The starting design is a 66-residue minibinder that rests its second and third helices, and the loop between them, against a cytidine deaminase from an unclassified member of the Cryomorphaceae.

Target sequence: MNIQVPIEVVERSELSARQRELLEQAIGALDHAHAPYSGFRVAAAARLANGQIVTGTNQENASYPVGICAERVALSAVNSIAPGARILEMVVTYRPSSGPGHTPLAPCGMCRQALVEQHVRQKDALGLMLAAESGPVWLVGNASDLLPLAFTPSDLD

Starting binder sequence: GPDYSRLLTLEEFERQVRELRRQGRIQDARKLMDYQTIYIRQLTPHSPEAQAKYLFMYEMHKLDDQ

A model of the two together, with the target as the first chain:
Amino acid sequence: MNIQVPIEVVERSELSARQRELLEQAIGALDHAHAPYSGFRVAAAARLANGQIVTGTNQENASYPVGICAERVALSAVNSIAPGARILEMVVTYRPSSGPGHTPLAPCGMCRQALVEQHVRQKDALGLMLAAESGPVWLVGNASDLLPLAFTPSDLD
Amino acid sequence: GPDYSRLLTLEEFERQVRELRRQGRIQDARKLMDYQTIYIRQLTPHSPEAQAKYLFMYEMHKLDDQ
């Protein structure tokens, strides 16, 4: 058995208007991050099937394990504001303390597991865009592909 | 020079950041801290060492904002 993780690398000029809007919303949210400890800001934006865009930003804590990544903030907000909504696409972007990056950053393992849970919950794949503030964009057609063989609710049966 | 290529021990990390700051290389120190943040997020996000590194970075960022 071979497991494939298809990832498309595109220039920003190749993004659709909807993709560009979603990315701009995520970048615009970066200043809302609470990252006084690392100085490393992350933002996520989710487009729902109903047209809403919901953002999340990382929220650090003096006890670092209490902190919440941007993706999990956005996922939690969607499921509280619009329970049962289908997320079509999510973008993740970041700003290091040294200034804007140019290479996309992949989600951490906890956020990959959270994206898998959203896929299972909504019974449909969600797309993922990974982008720095500038440079190429990585498109993942199914966010769950970032965590192959993930633990799912079916493993509890 | 600074080691951007791996997760550092706390001692190595503090030493390299302080040396870069002593040389006036504040942006290079921030870059080193950014790489350590990426490595911590991917490899050891909940370790006591990660906590200590984040507290150290907090102090460094406060000094930079003066």

The binder meets a surface made mostly of loops. On its helix 2, Arg30, Asp34, Thr37 and Ile38 cover a patch formed by the target's Ser38, Phe40, Pro96 to Ser98 and Leu105. The binder's His46, in the connecting loop, touches target Pro65 and Met110. On helix 3, Gln51, Tyr54, Met57, Tyr58 and His61 run from the target's Ala62 and Tyr64 to its Pro36 to Gly39 loop.

All structures and outcomes here are computed, not measured, with each effect resting on how a structure prediction model rates the interface. Each design makes one substitution in the parent sequence, meaning the best binder so far, and is compared with it.

What happens when the binder's Ile38 is changed to Val? The design ranks about the same, and the parent sequence stays. Ile38, on helix 2, lies against the target's Phe40 and Leu105, and valine reaches both, while the binder's Arg30 adds a backbone hydrogen bond to target Ser97. Both side chains are branched and nonpolar, so the extra carbon of isoleucine appears dispensable.

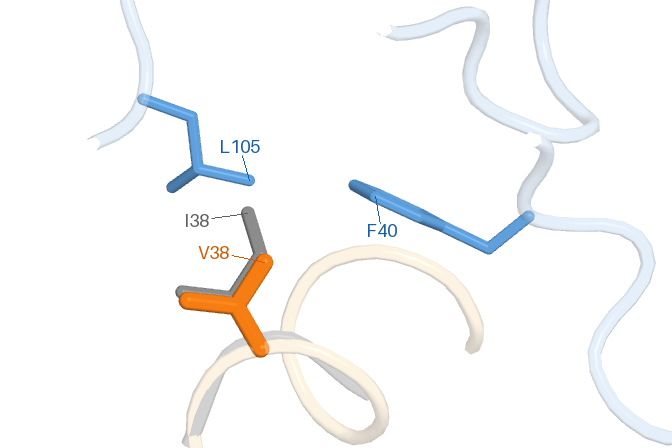
Ile38 to Val beside target Phe40 and Leu105, with the old side chain in gray, the new one in orange and the target's residues in blue. Each close-up shows one of several predicted models, with close polar atoms joined by dashes; only those that persist from model to model count as bonds in the text.

How does the binder fare with Asp34 to Ala? It ranks lower, and the substitution is dropped. From helix 2, Asp34 nestles against the target's Phe40, Pro96 and Ser97 and hydrogen bonds to both the backbone and the side chains of Ser97 and Ser98. A carboxylate is well suited to accepting hydrogen bonds from backbone amides and serine hydroxyls, which a methyl group cannot do. With alanine, the model no longer places the binder with confidence, suggesting that these bonds help fix its position.

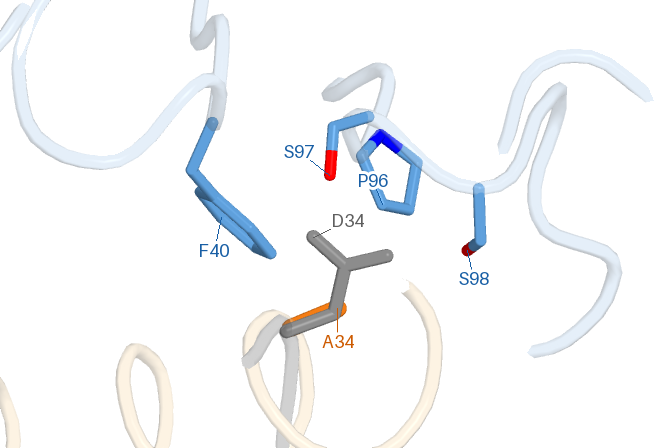
Asp34 to Ala, with target Phe40, Pro96, Ser97 and Ser98.

What is the effect of Tyr54 to Met, on the binder's helix 3? This design ranks higher and becomes the parent sequence. The tyrosine packs against the target's Tyr37, Ser38 and Tyr64 and hydrogen bonds to Tyr64. Methionine gives up that bond but keeps the same neighbors. A flexible, nonpolar chain may settle between the target's aromatic rings more comfortably than a rigid ring does, though the contacts alone do not establish this.

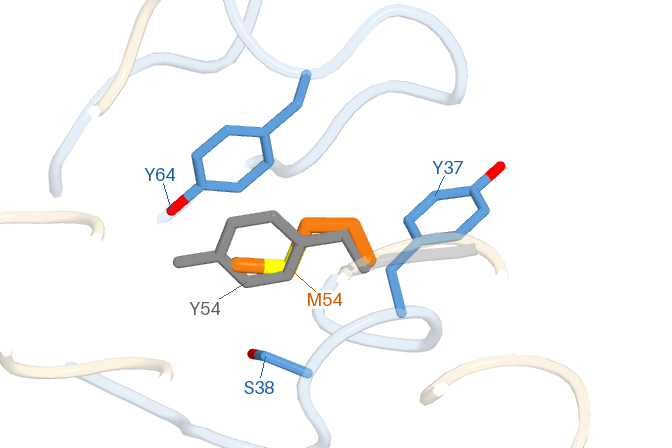
Tyr54 to Met, with target Tyr37, Ser38 and Tyr64.

With Met54 in place, what does the neighboring Leu55 to Asp do? The design ranks higher, so Asp55 is carried forward too. Old and new side chains alike only graze the target's Ala62, and the contacts do not explain the gain. One possibility is that a charged group suits this position at the edge of the interface better than a greasy one.

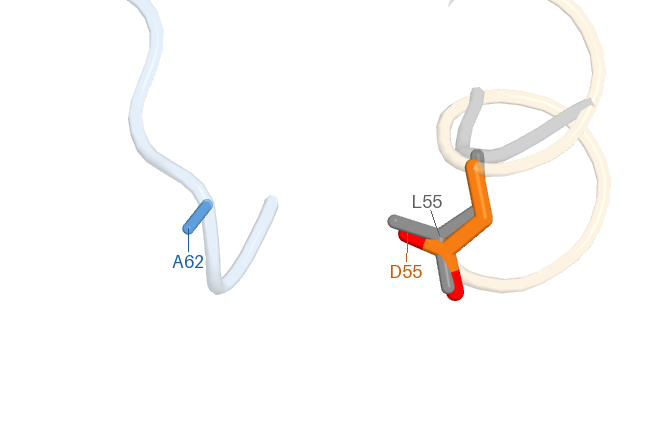
Leu55 to Asp, near target Ala62.

And if the binder's Lys53, also on helix 3, is changed to Tyr? The result ranks higher, and Tyr53 joins Met54 and Asp55 in the parent sequence. Neither lysine nor tyrosine makes lasting contact with the target, but the interface shifts around the binder's connecting loop. His46 gains a hydrogen bond from its own backbone to target Tyr64 and another to the backbone of Gly67, while leaving Pro65. The binder's Pro45 takes over from Gln42 in packing against target Cys108, and Met54 loses touch with target Tyr37. The benefit is probably indirect, perhaps through a better seating of the loop.

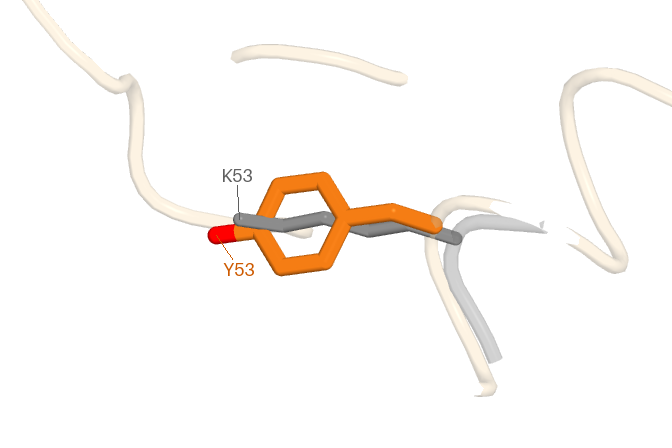
Lys53 to Tyr, with no target residue close enough to be drawn.

Back on the binder's helix 2, what comes of Arg30 to Lys? The ranking is essentially unchanged, and Arg30 stays. In the current parent sequence the arginine leans on the target's Ser98, and lysine touches both Ser97 and Ser98. Either offers a long stem with a positive tip, so nothing here seems to depend on arginine's particular head group.

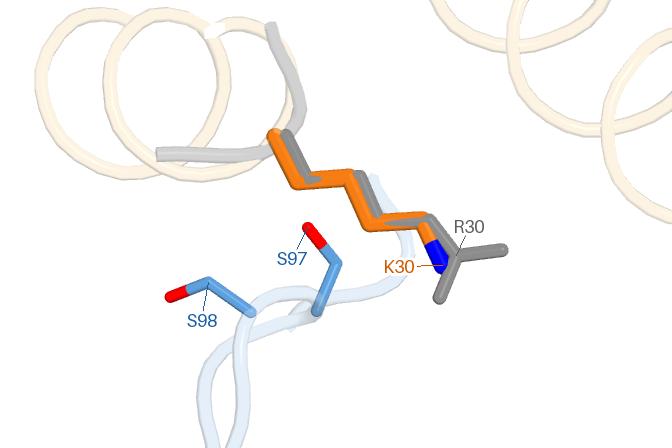
Arg30 to Lys, with target Ser97 and Ser98.

Where does Gln51 to Arg, on helix 3, leave the binder? It ranks far lower, and the parent sequence is kept. Gln51 hydrogen bonds to the backbone of the target's Ala62 and Tyr64 and packs against Ser63 and Tyr64, whereas arginine merely brushes Ala62 and Tyr64. The losses spread: the binder's Ile40 comes away from Tyr64, and His46 gives up its bonds to Tyr64 and Gly67, returning to Pro65. Glutamine's amide can both donate and accept hydrogen bonds. Arginine is longer, and its side chain only donates, so it likely cannot match this stretch of backbone.

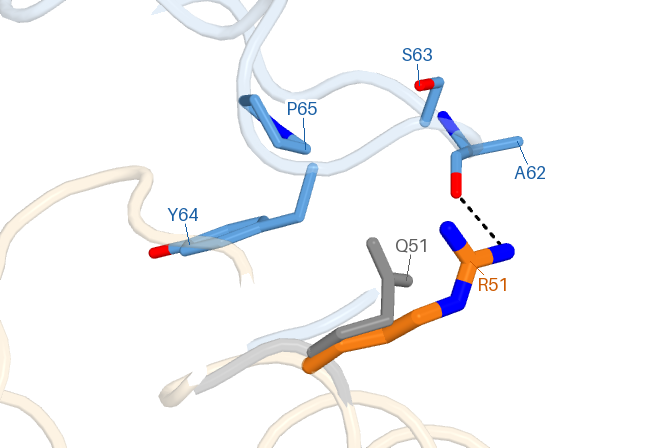
Gln51 to Arg, with target Ala62, Ser63, Tyr64 and Pro65.

How does the binder's Tyr58 to Val compare with the parent sequence? It ranks much lower and is set aside. Tyr58, farther along helix 3, lies against the target's Pro36 and Tyr37 and makes a backbone-to-backbone hydrogen bond with Tyr37. Valine retains only the packing on Tyr37. Elsewhere, the binder's Thr37 loses target Ser38, His61 loses Gly39, and His46 loses its backbone bond to Tyr64. A new salt bridge between binder Arg41 and target Glu71 does not make up the difference. Aromatic rings pack well against proline, and valine is probably too short to fill this space.

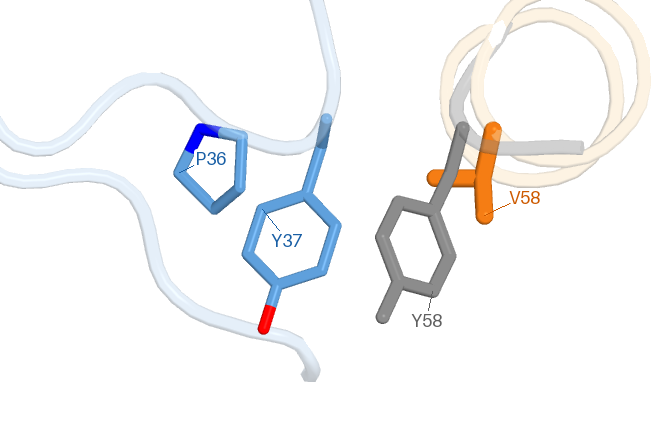
Tyr58 to Val, with target Pro36 and Tyr37.

What follows from changing the binder's Asp34 to Tyr? This design falls far lower in the ranking, so the aspartate remains. The model finds no reliable placement for the binder, which leaves no new contacts to examine. Tyrosine can form hydrogen bonds, but its hydroxyl sits at the end of a large ring. It plausibly neither fits beside the target's Phe40 and Pro96 nor reproduces the close bonds to Ser97 and Ser98.

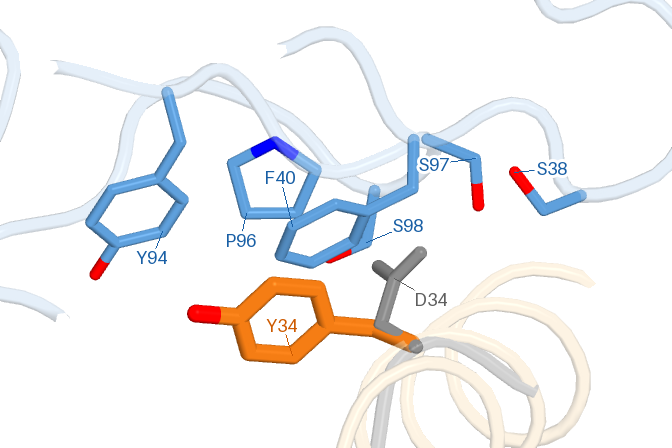
Asp34 to Tyr, laid onto the earlier design's pose, with target residues including Phe40, Pro96, Ser97 and Ser98.

What about Asp34 to Gln at the same binder position? It too ranks far lower and is discarded, with the binding mode again uncertain. Glutamine is polar, but it is neutral and one carbon longer than aspartate. Taken with alanine and tyrosine, it suggests that the target's Ser97 and Ser98 call for a short, negatively charged hydrogen bond acceptor. These designs cannot separate the importance of charge from that of shape.

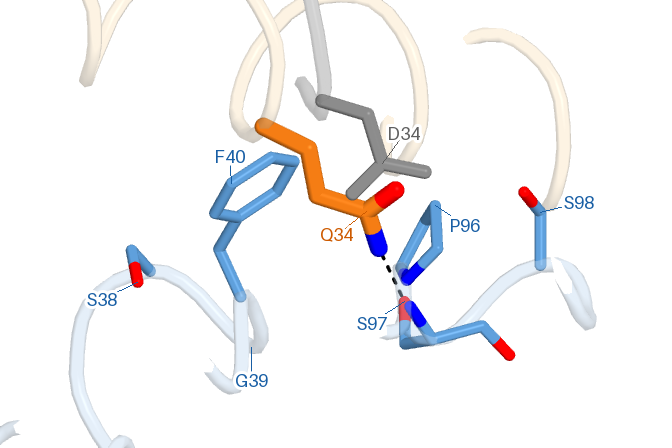
Asp34 to Gln, with target residues including Phe40, Pro96, Ser97 and Ser98.

How does Met57 to Glu, on the binder's helix 3, turn out? The design ranks far lower, and Met57 is retained. Methionine rests on the target's Ser38, a modest-looking contact, yet with glutamate the model cannot settle on a position for the binder. The side chains are similar in length, so the likelier problem is the cost of pressing a charge against the target where it is partly shielded from water.

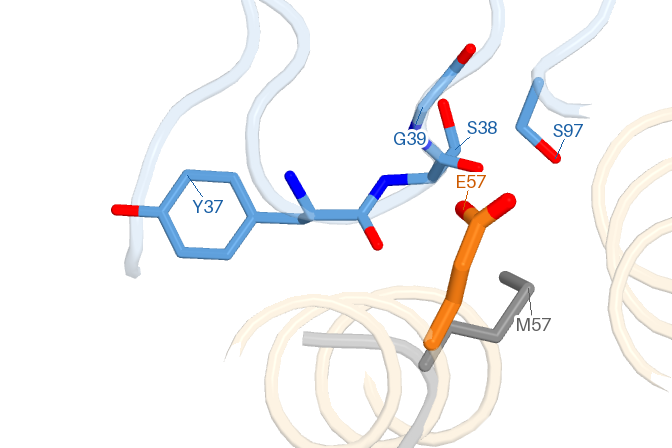
Met57 to Glu, laid onto the earlier design's pose, with target Tyr37, Ser38, Gly39 and Ser97.

What does the binder's Arg41 to Lys do on helix 2? It ranks level with the parent sequence, which stays as it is. Both residues pack against the target's Phe40, presumably because either long side chain can lie along the ring. The binder's Gln42 loses its hydrogen bond to the backbone of target Ala106, at no evident cost.

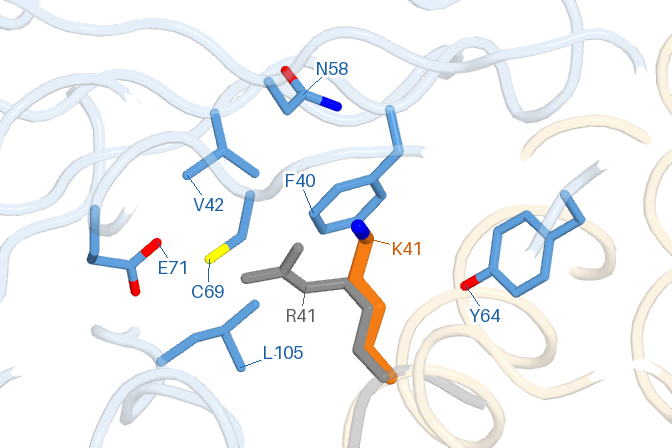
Arg41 to Lys, with target residues including Phe40, Tyr64, Glu71 and Leu105.

What is the outcome of Ala50 to Val, early in the binder's helix 3? The design ranks lower and is not kept. Valine touches the target's Tyr64 just as alanine does, but its surroundings change. The binder's Ile40 loses Tyr64, Pro45 trades target Cys108 for Tyr64, and Gln42 loses its bond to Ala106. The added bulk may push the neighboring residues out of place, and valine is also less at home in a helix than alanine.

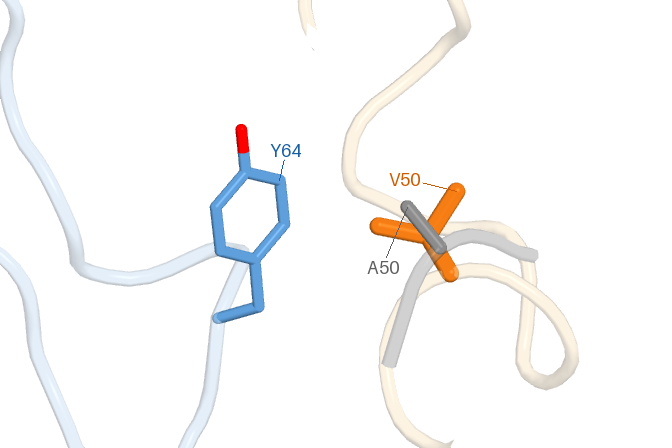
Ala50 to Val, beside target Tyr64.

How does the binder respond to Tyr58 to Phe? Its rank barely moves, and Tyr58 stays. Phenylalanine preserves the packing on the target's Pro36 and Tyr37 along with the backbone hydrogen bond to Tyr37. Set beside the valine design, this indicates that the ring matters and the hydroxyl adds little.

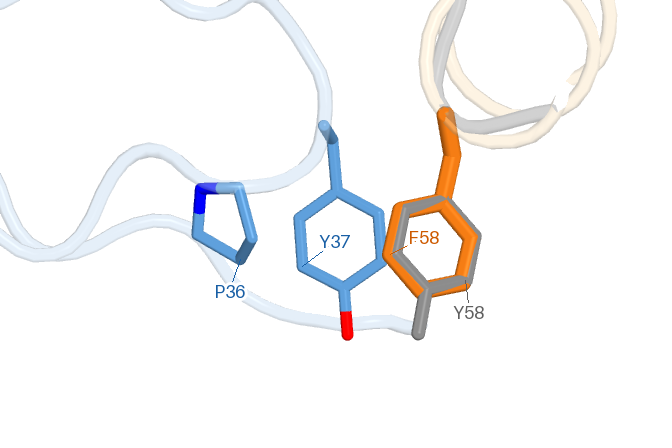
Tyr58 to Phe, with target Pro36 and Tyr37.

What happens with the binder's Arg30 to Leu? The design ranks about even with the parent sequence and does not replace it. Leucine touches the target's Ser97 and Ser98, as lysine does, where arginine touches only Ser98. Since a nonpolar residue serves as well as either basic one, positive charge seems unnecessary here.

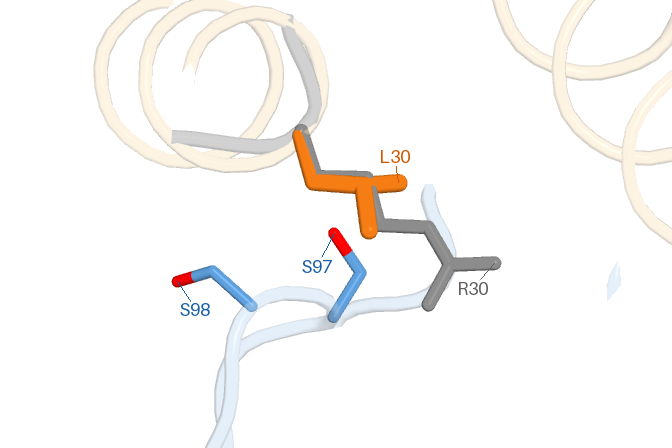
Arg30 to Leu, with target Ser97 and Ser98.

And what of Gln42 to Arg, near the end of the binder's helix 2? There is no real change in rank, so the glutamine is left in place. Gln42 hydrogen bonds to the backbone of the target's Ala106, while arginine only skims Leu105. As with Arg41 to Lys, that bond disappears without penalty, so it probably contributes little.

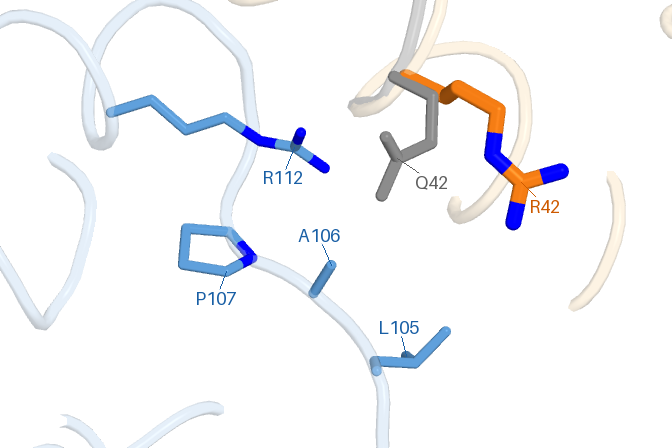
Gln42 to Arg, with target Leu105, Ala106, Pro107 and Arg112.

The best design overall carries Lys53 to Tyr, Tyr54 to Met and Leu55 to Asp. It ranks far higher than the starting design, and its interface is predicted with confidence.

Final binder sequence: GPDYSRLLTLEEFERQVRELRRQGRIQDARKLMDYQTIYIRQLTPHSPEAQAYMDFMYEMHKLDDQ

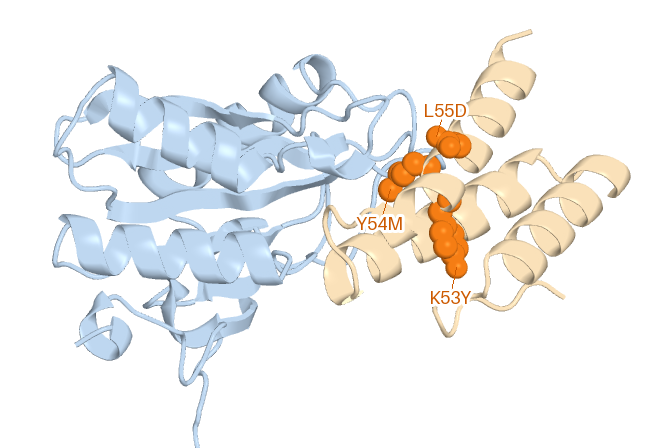
The whole final complex, with the target in pale blue, the binder in pale orange and the side chains that differ from the start as orange spheres.

For this target, the predictions favor a binder that keeps Asp34 hydrogen bonded to the target's Ser97 and Ser98, and Gln51 to the backbone of Ala62 and Tyr64. They also favor an aromatic ring at binder position 58 against target Pro36 and Tyr37, uncharged Met57 on Ser38, and small Ala50 and flexible Met54 beside Tyr64. Tyr53 and Asp55 are preferred despite making little or no contact, the former perhaps by helping the binder's His46 engage target Tyr64 and Gly67. Binder positions 30, 38, 41 and 42 tolerate the substitutions tried. The changes to avoid, by these predictions, are replacing Asp34, putting arginine at 51, shrinking the ring at 58 to valine, placing a negative charge at 57 and adding bulk at 50.